Designing a nanobody against translation machinery-associated protein 16

The target is translation machinery-associated protein 16 from Aulographales, possibly a single domain of it. The site consists mainly of two helical stretches and the loop between them. All structures and effects on binding here are computed estimates that have not been tested by experiment.

Target sequence: MPASTRVHKVQKQIHKKKGSKISALHANSRDSQRLQRASARDDKLSRQTVLKNKLNQPYIHRISYILSALPAEATILSIPQTQDVLATYLCRHDAELESEKTSRRPGRPASSREAQLKKIRDSEEKEYNSGFWIPDLGDADNVAKFRNWGGTWGGLSVLKFVRITTDGKRLDSSFPPGGKS

Starting nanobody: QVQLVESGGGLVQAGDSLRVSCAGSGFTFSNYFMGWFRQAPGKEREFVASILLRRLPYYADSVRGRFTISRDNAESMMYLQMNSLKPEDTAVYYCAARDLLDFGENPRGDFAYWGQGTQVTVSS

Structure prediction before any mutation:
Amino acid sequence: MPASTRVHKVQKQIHKKKGSKISALHANSRDSQRLQRASARDDKLSRQTVLKNKLNQPYIHRISYILSALPAEATILSIPQTQDVLATYLCRHDAELESEKTSRRPGRPASSREAQLKKIRDSEEKEYNSGFWIPDLGDADNVAKFRNWGGTWGGLSVLKFVRITTDGKRLDSSFPPGGKS
Amino acid sequence: QVQLVESGGGLVQAGDSLRVSCAGSGFTFSNYFMGWFRQAPGKEREFVASILLRRLPYYADSVRGRFTISRDNAESMMYLQMNSLKPEDTAVYYCAARDLLDFGENPRGDFAYWGQGTQVTVSS
Repeated sequence: MPASTRVHKVQKQIHKKKGSKISALHANSRDSQRLQRASARDDKLSRQTVLKNKLNQPYIHRISYILSALPAEATILSIPQTQDVLATYLCRHDAELESEKTSRRPGRPASSREAQLKKIRDSEEKEYNSGFWIPDLGDADNVAKFRNWGGTWGGLSVLKFVRITTDGKRLDSSFPPGGKS
Repeated sequence: QVQLVESGGGLVQAGDSLRVSCAGSGFTFSNYFMGWFRQAPGKEREFVASILLRRLPYYADSVRGRFTISRDNAESMMYLQMNSLKPEDTAVYYCAARDLLDFGENPRGDFAYWGQGTQVTVSS
């Protein structure tokens, strides 16, 4: 749960217990200080959680796409089949990128959206050249576990991961990404 | 807006072949999981075949080995080659599409976009 939801629950519980006496608790600075300290700690935890979720979202999106692209009867995908899925995924913004380019006057700077999409495309191409991080689709037990994944970051910890390159190499990897195999 | 238009249906004899086509417009065709469904009179619509990529077709058991699904992303076309047709293949055949980037609550089961259908009639 987000840390802001947790702070909201604590404030709601205090209001429920005390009713309109929150103003009267101003005379008891000990309760006031406890509430302020709890809120400050929860704000810090909320910011750290938001940053981690933000860093993980591109991976969640890619893994969700791969799950959506798995044929219902597939027990595994071969390396070439996996490369087809990844190539399709990397090109997902090409139509929007072309539209942004053709609607812009020649010589003008890229729009904010165009720059964002270009950055995503370049980053993913760079990763794919050295090894695109995905669940291991060549292992039938891992694919079966993957089909049961509920879309959460923590739920990925039970899966085996690999890196697949544009030239078809398979390298063992880990959860979270960035581990060596 | 997504549009799907089927063509190529007709009346054929049992044992004949027929090819139906689906033209897609208003979307990036390669980003879509594509499929064929059919509905006979008085029956529920049933799955026939689906395809993500040239190497990832999937078929209902009743048509496996007789039907071949294919797609041409450059032309925004999907095809269903139907060989060894039987009277029980008589149905309206529907083209269907699902956005691969829309992971919703049921990303594997629900096709969101449908054509008007093309009639295939196989006489005995």

Numbering is sequential along each chain. Each step edits the nanobody and is compared with the baseline, the best design so far.

1. In CDR3, Leu101 packs on the target's Tyr65 and Arg92, and Phe103 on its His61, Ser64, Tyr65 and Ser68. Is predicted binding impaired by Leu101Val with Phe103Leu? Result: Yes, impaired, and no reliable pose emerges. Smaller side chains may cover this helix poorly, though neither edit can be blamed alone.

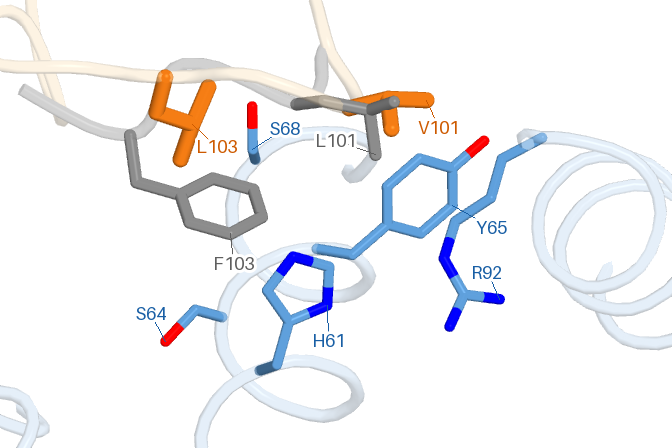
Leu101Val and Phe103Leu near the target's His61, Tyr65 and Arg92, with old side chains gray, new ones orange and target residues blue. The close-ups each come from a single predicted structure, whose polar contacts are dashed; the discussion ignores those that don't recur across predictions.

2. Leu56 in CDR2 rests on the target's Gln81, while Arg108 in CDR3 grazes its Leu67, Leu70 and Arg147. Do Leu56Met and Arg108Lys help or hurt? Result: Neither, as modeled, so the baseline stays. Met56 lies against the target's Pro71, Leu77 and Val85, Lys108 brushes Arg147, and the nanobody's Leu100 gains contact with Ser68. The changes may roughly cancel.

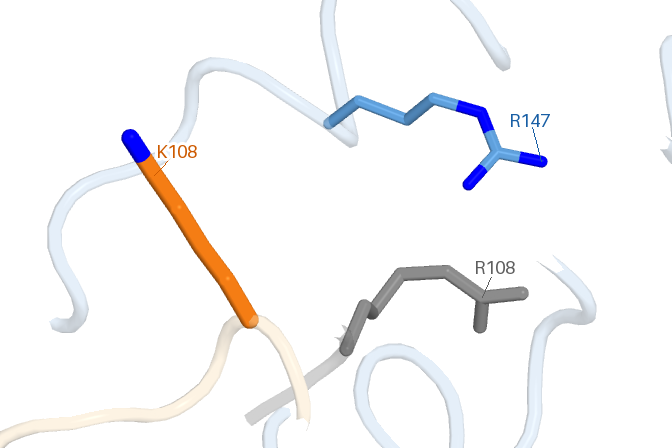
Arg108Lys beside the target's Arg147.

3. Asp110 in CDR3 has no lasting target contact. If Asp110Glu were made, would binding suffer? Result: Yes, it is predicted to suffer, and the binding position becomes uncertain. The contacts do not explain why.

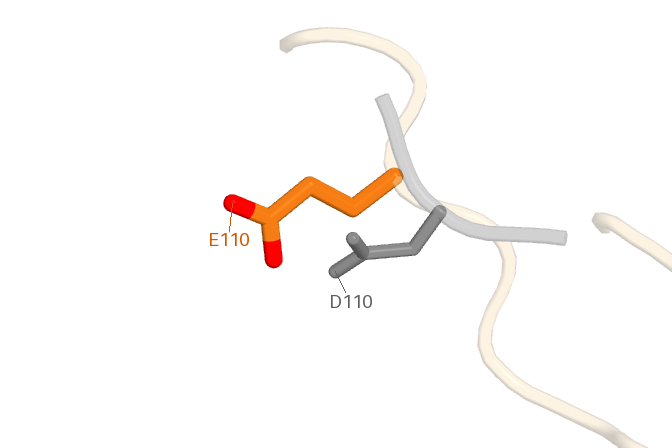
Asp110Glu, with no target residue close enough to show.

4. Tyr58 in CDR2 lies against Glu73 in the target's loop. Is binding impaired by Tyr58Asn? Result: Yes, predicted binding weakens, with no dependable pose. Asparagine probably cannot replace the ring's broad packing surface.

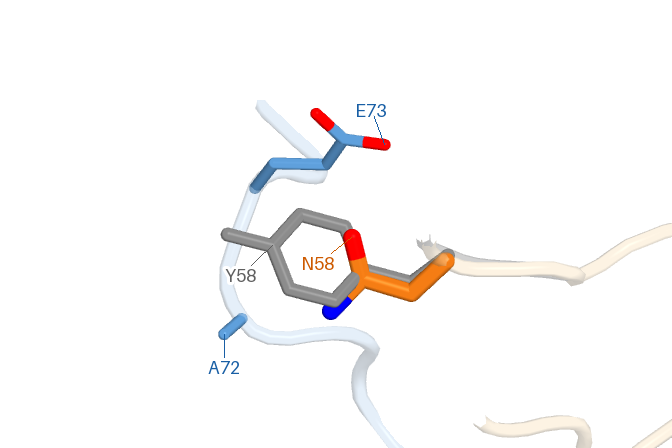
Tyr58Asn near the target's Ala72 and Glu73.

5. Leu52 in CDR2 just reaches the target's Ala69 and Val85. Does Leu52Trp help or hurt? Result: It is expected to hurt, and the nanobody cannot be placed reliably. Tryptophan may be too bulky for the space between the helices.

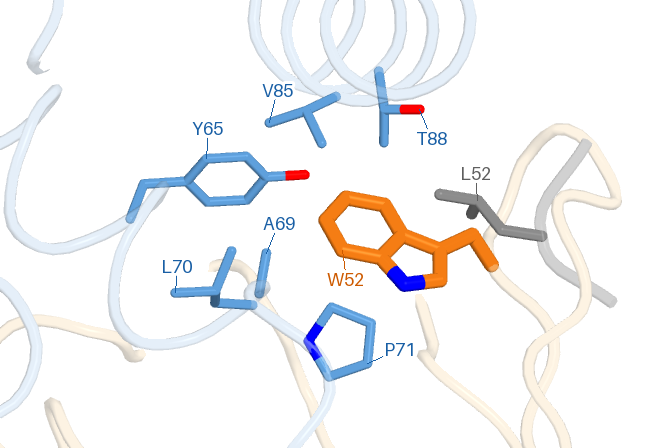
Leu52Trp among the target's Tyr65, Ala69, Val85 and Thr88.

6. Asn31 in CDR1 makes no consistent target contact at this stage. If Asn31Asp were made, would binding suffer? Result: Yes, modeled binding declines and the pose is left in doubt. The baseline's contacts offer no explanation.

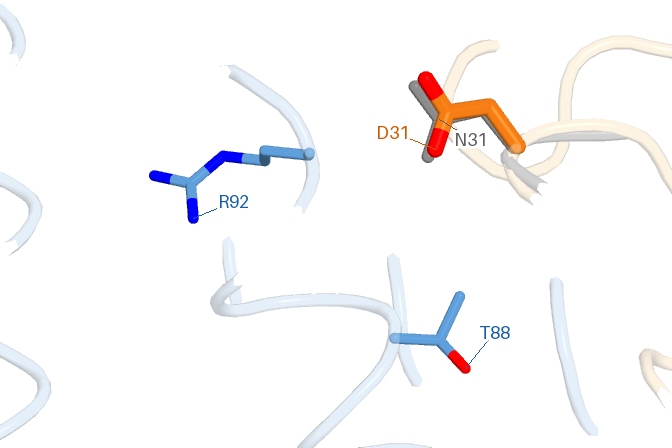
Asn31Asp near the target's Thr88 and Arg92.

7. Leu101 packs on the target's Tyr65 and Arg92, and Pro107, also in CDR3, skims its Ser68. Is binding impaired by Leu101Phe with Pro107Gly? Result: Not at all; predicted binding is greatly enhanced, and both edits enter the baseline. Phe101 keeps the old contacts and adds the target's His61 and Tyr89. Gly107 lightly touches Ser64, Leu67 and Ser68, and the backbone of the nanobody's Leu100 now hydrogen-bonds to Ser68. The ring may fill an aromatic patch while glycine lets the loop settle, but their contributions cannot be separated.

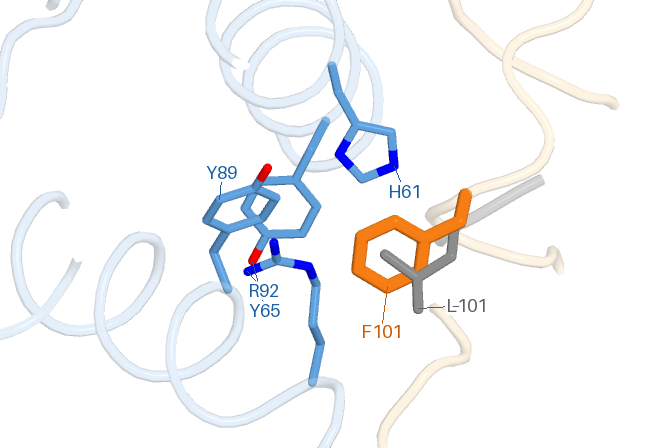
Leu101Phe among the target's His61, Tyr65, Tyr89 and Arg92.

8. Leu53 in CDR2 packs against the target's Asp84. Does Leu53Val help or hurt? Result: It helps in the prediction and is carried forward. Val53 still meets Asp84, the nanobody's Leu56 gains contact with Leu77, and its Arg108 no longer sits close to the like-charged Arg147. A smaller hydrophobic group probably fits better beside the carboxylate.

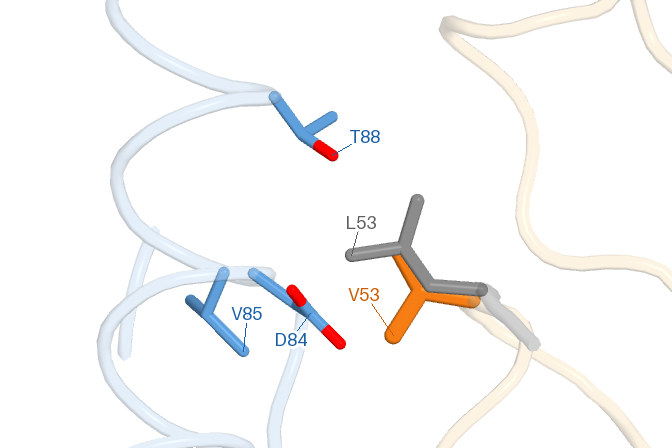
Leu53Val beside the target's Asp84, Val85 and Thr88.

9. Gly107 sits lightly against the target's Ser64, Leu67 and Ser68. If Gly107Asn were made, would binding suffer? Result: Yes, it is expected to weaken. The nanobody shifts, and Asn107 finds no stable contact. Glycine's small size and flexibility may let this part of CDR3 approach the helix.

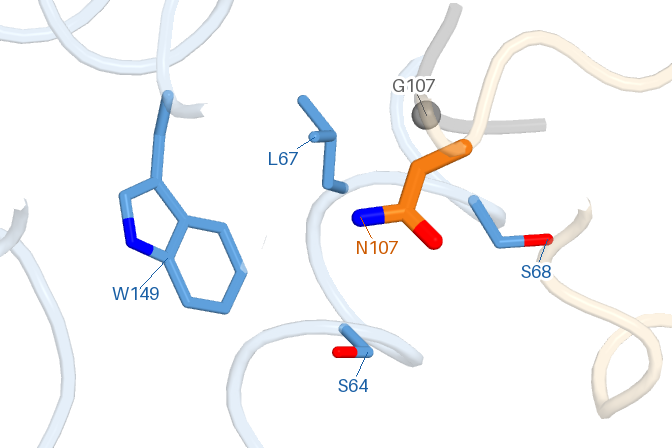
Gly107Asn near the target's Ser64, Leu67, Ser68 and Trp149.

10. In the current baseline, Asn31 hydrogen-bonds to the backbone of the target's Arg92. Is binding impaired by Asn31Gly? Result: Yes, computed binding is impaired. Gly31 holds no contact, so losing the amide's hydrogen bond is the likely cost.

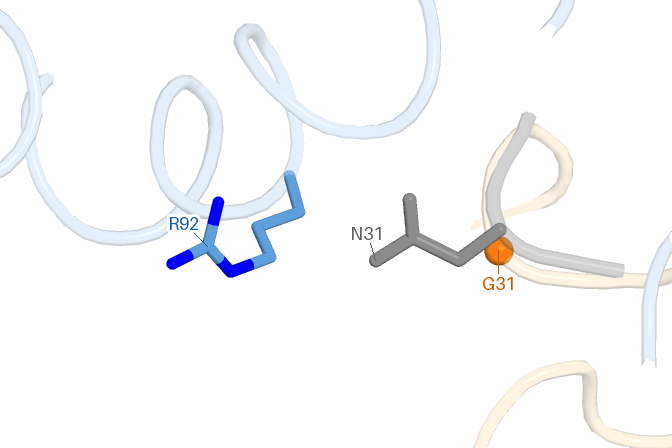
Asn31Gly beside the target's Arg92.

11. Arg55 in CDR2 forms a salt bridge with the target's Asp84, packs on Pro80 and Asp84, and hydrogen-bonds through its backbone to Gln81. Does Arg55Ser help or hurt? Result: It hurts predicted binding severely. Ser55 makes only a hydrogen bond to Asp84, and the nanobody's Val53 trades Asp84 for Thr88. Serine apparently cannot substitute for arginine's charge and reach.

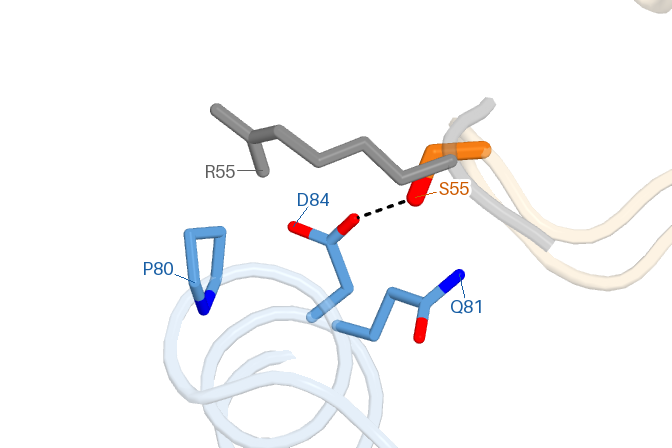
Arg55Ser near the target's Pro80, Gln81 and Asp84.

12. Leu52 now packs on the target's Ala69. Leu100 in CDR3 packs on Tyr65 and Ala69, with its backbone bonded to Ser68. If Leu52Asp and Leu100Phe were made, would binding suffer? Result: Yes, the predicted loss is large, and no credible pose remains. Burying a charge, crowding the helix with a ring, or both could be responsible.

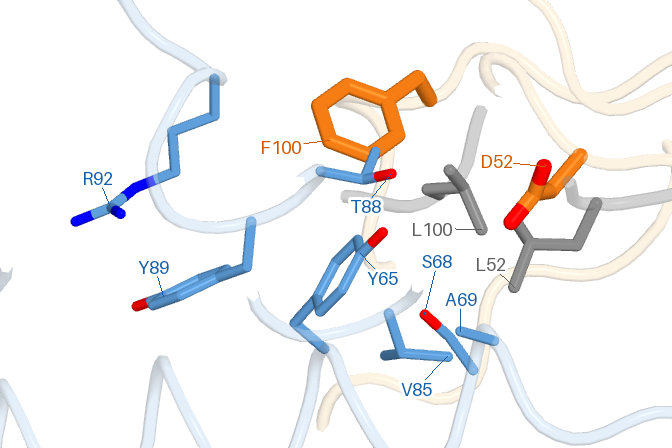
Leu52Asp and Leu100Phe near the target's Tyr65, Ser68, Ala69 and Val85.

13. Leu52 rests on the target's Ala69. Is binding impaired by Leu52Tyr alone? Result: Yes, modeled binding is badly impaired and the placement is unreliable. As with tryptophan, the ring probably needs more room than the site offers.

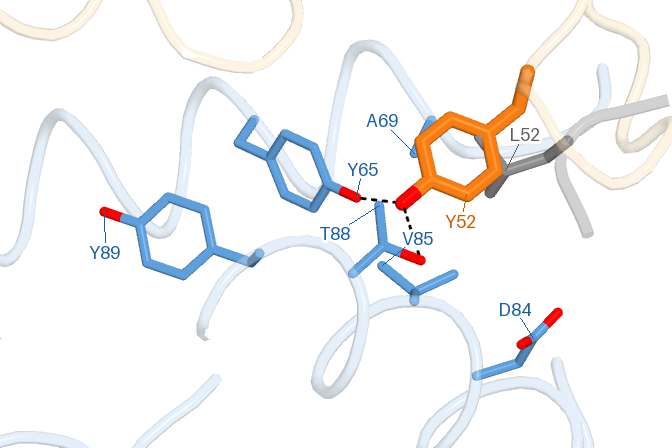
Leu52Tyr among the target's Tyr65, Ala69, Val85 and Thr88.

14. Asn31 has its hydrogen bond to the target's Arg92 backbone. Does Asn31Glu help or hurt? Result: It is predicted to hurt a great deal. The pose moves, Glu31 only grazes the target's Ala95, and the nanobody's Arg55 stops packing on Asp84. Asparagine's amide may act as a hydrogen-bond donor, a role that the glutamate, aspartate and glycine variants lack a side chain to fill.

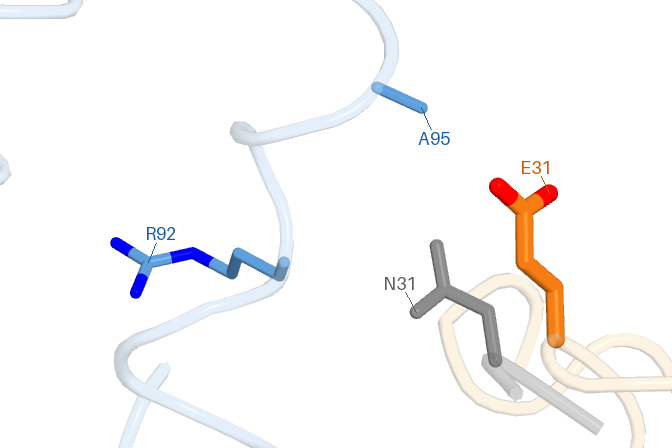
Asn31Glu near the target's Arg92 and Ala95.

15. Tyr58 now covers the target's Pro71, Glu73 and Ala74, and Arg98 in CDR3 hydrogen-bonds to both the backbone and side chain of its Ser68. If Tyr58Phe and Arg98Lys were made, would binding suffer? Result: Yes, predicted binding falls sharply. In a shifted pose, Phe58 meets Pro71, Glu73, Leu77 and Gln81, and Lys98 packs on Ser68 but keeps only the backbone bond. The nanobody's Leu52 gains Val85 and its Arg108 bonds to Arg147's backbone, but Asn31 loses its bond to Arg92, and Arg55 loses Pro80 and Gln81. The lost hydrogen bonds may outweigh the gains, and either edit could be the cause.

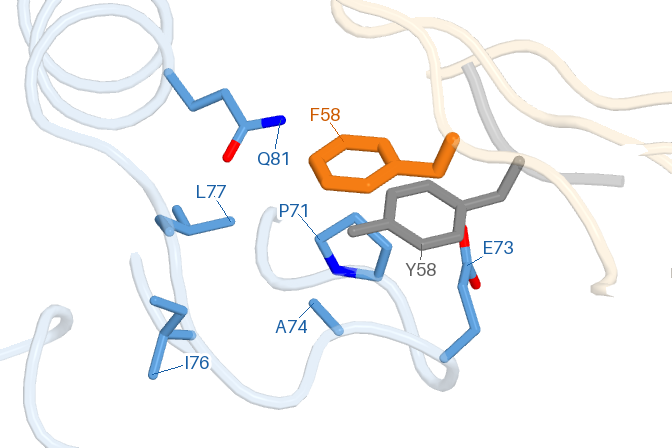
Tyr58Phe near the target's Pro71, Glu73, Ala74, Leu77 and Gln81.

16. Val53 packs on the target's Asp84. Is binding impaired by Val53Ser? Result: Not at all; it is predicted to improve, and the edit joins the baseline. Ser53 both packs on Asp84 and hydrogen-bonds to it. The nanobody's Leu52 moves from Ala69 to Val85, and its Leu56 loses Leu77. A small hydroxyl side chain seems to suit the carboxylate better than valine or leucine.

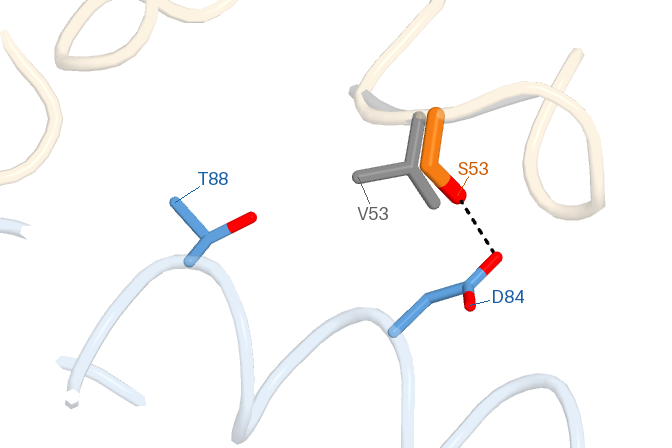
Val53Ser beside the target's Asp84 and Thr88.

17. Phe103 spreads across the target's His61, Ser64, Tyr65 and Ser68. Does Phe103His help or hurt? Result: It hurts heavily in the model. His103 retains only Ser64, suggesting that a smaller, more polar ring cannot hold this helix face.

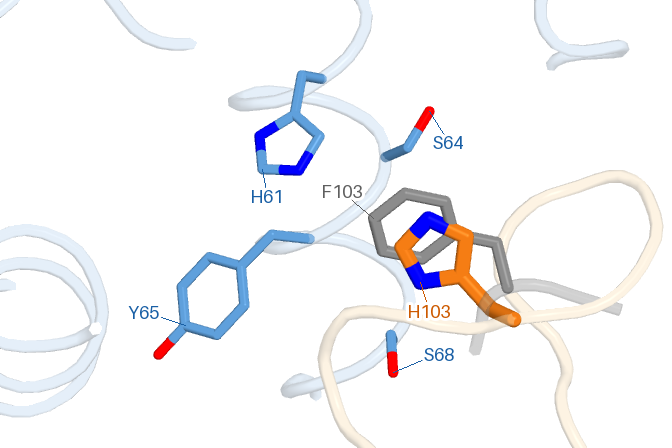
Phe103His near the target's His61, Ser64, Tyr65 and Ser68.

The best design comes from step 16 and carries Leu53Ser, Leu101Phe and Pro107Gly. It is predicted to bind far better than the starting nanobody, with a confidently modeled interface.

Final nanobody: QVQLVESGGGLVQAGDSLRVSCAGSGFTFSNYFMGWFRQAPGKEREFVASILSRRLPYYADSVRGRFTISRDNAESMMYLQMNSLKPEDTAVYYCAARDLFDFGENGRGDFAYWGQGTQVTVSS

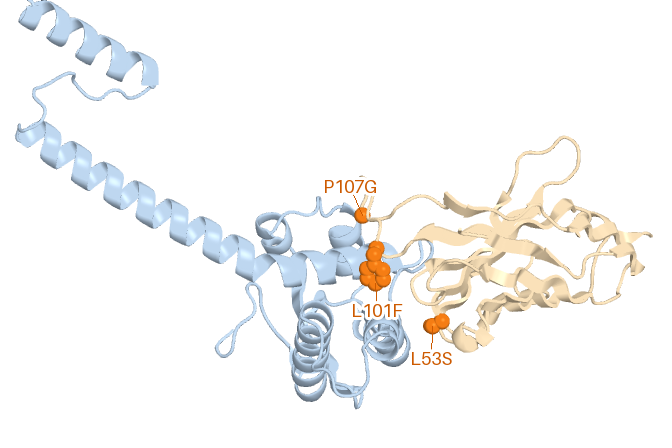
The final complex, with the target pale blue, the nanobody pale orange and the side chains that differ from the start as orange spheres.

On the target helix bearing His61, Tyr65 and Ser68, the predictions favor phenylalanine at nanobody positions 101 and 103, with Leu100 alongside. Ser68 accepts a cluster of polar contacts from Arg98 and the backbones of Leu100 and Gly107. The preferences at 98, 100 and 101 are less certain, since those positions change only in paired edits.

At the target's Asp84, the predictions favor a long, positive arginine at nanobody position 55 and a small hydrogen-bonding serine at 53. They also favor a medium-sized leucine at 52 against Val85, tyrosine at 58 on the target's loop, and asparagine at 31 for the Arg92 backbone. They disfavor large rings at 52, acids or glycine at 31, serine at 55, asparagine at 58 or 107, histidine at 103 and, for unclear reasons, glutamate at 110.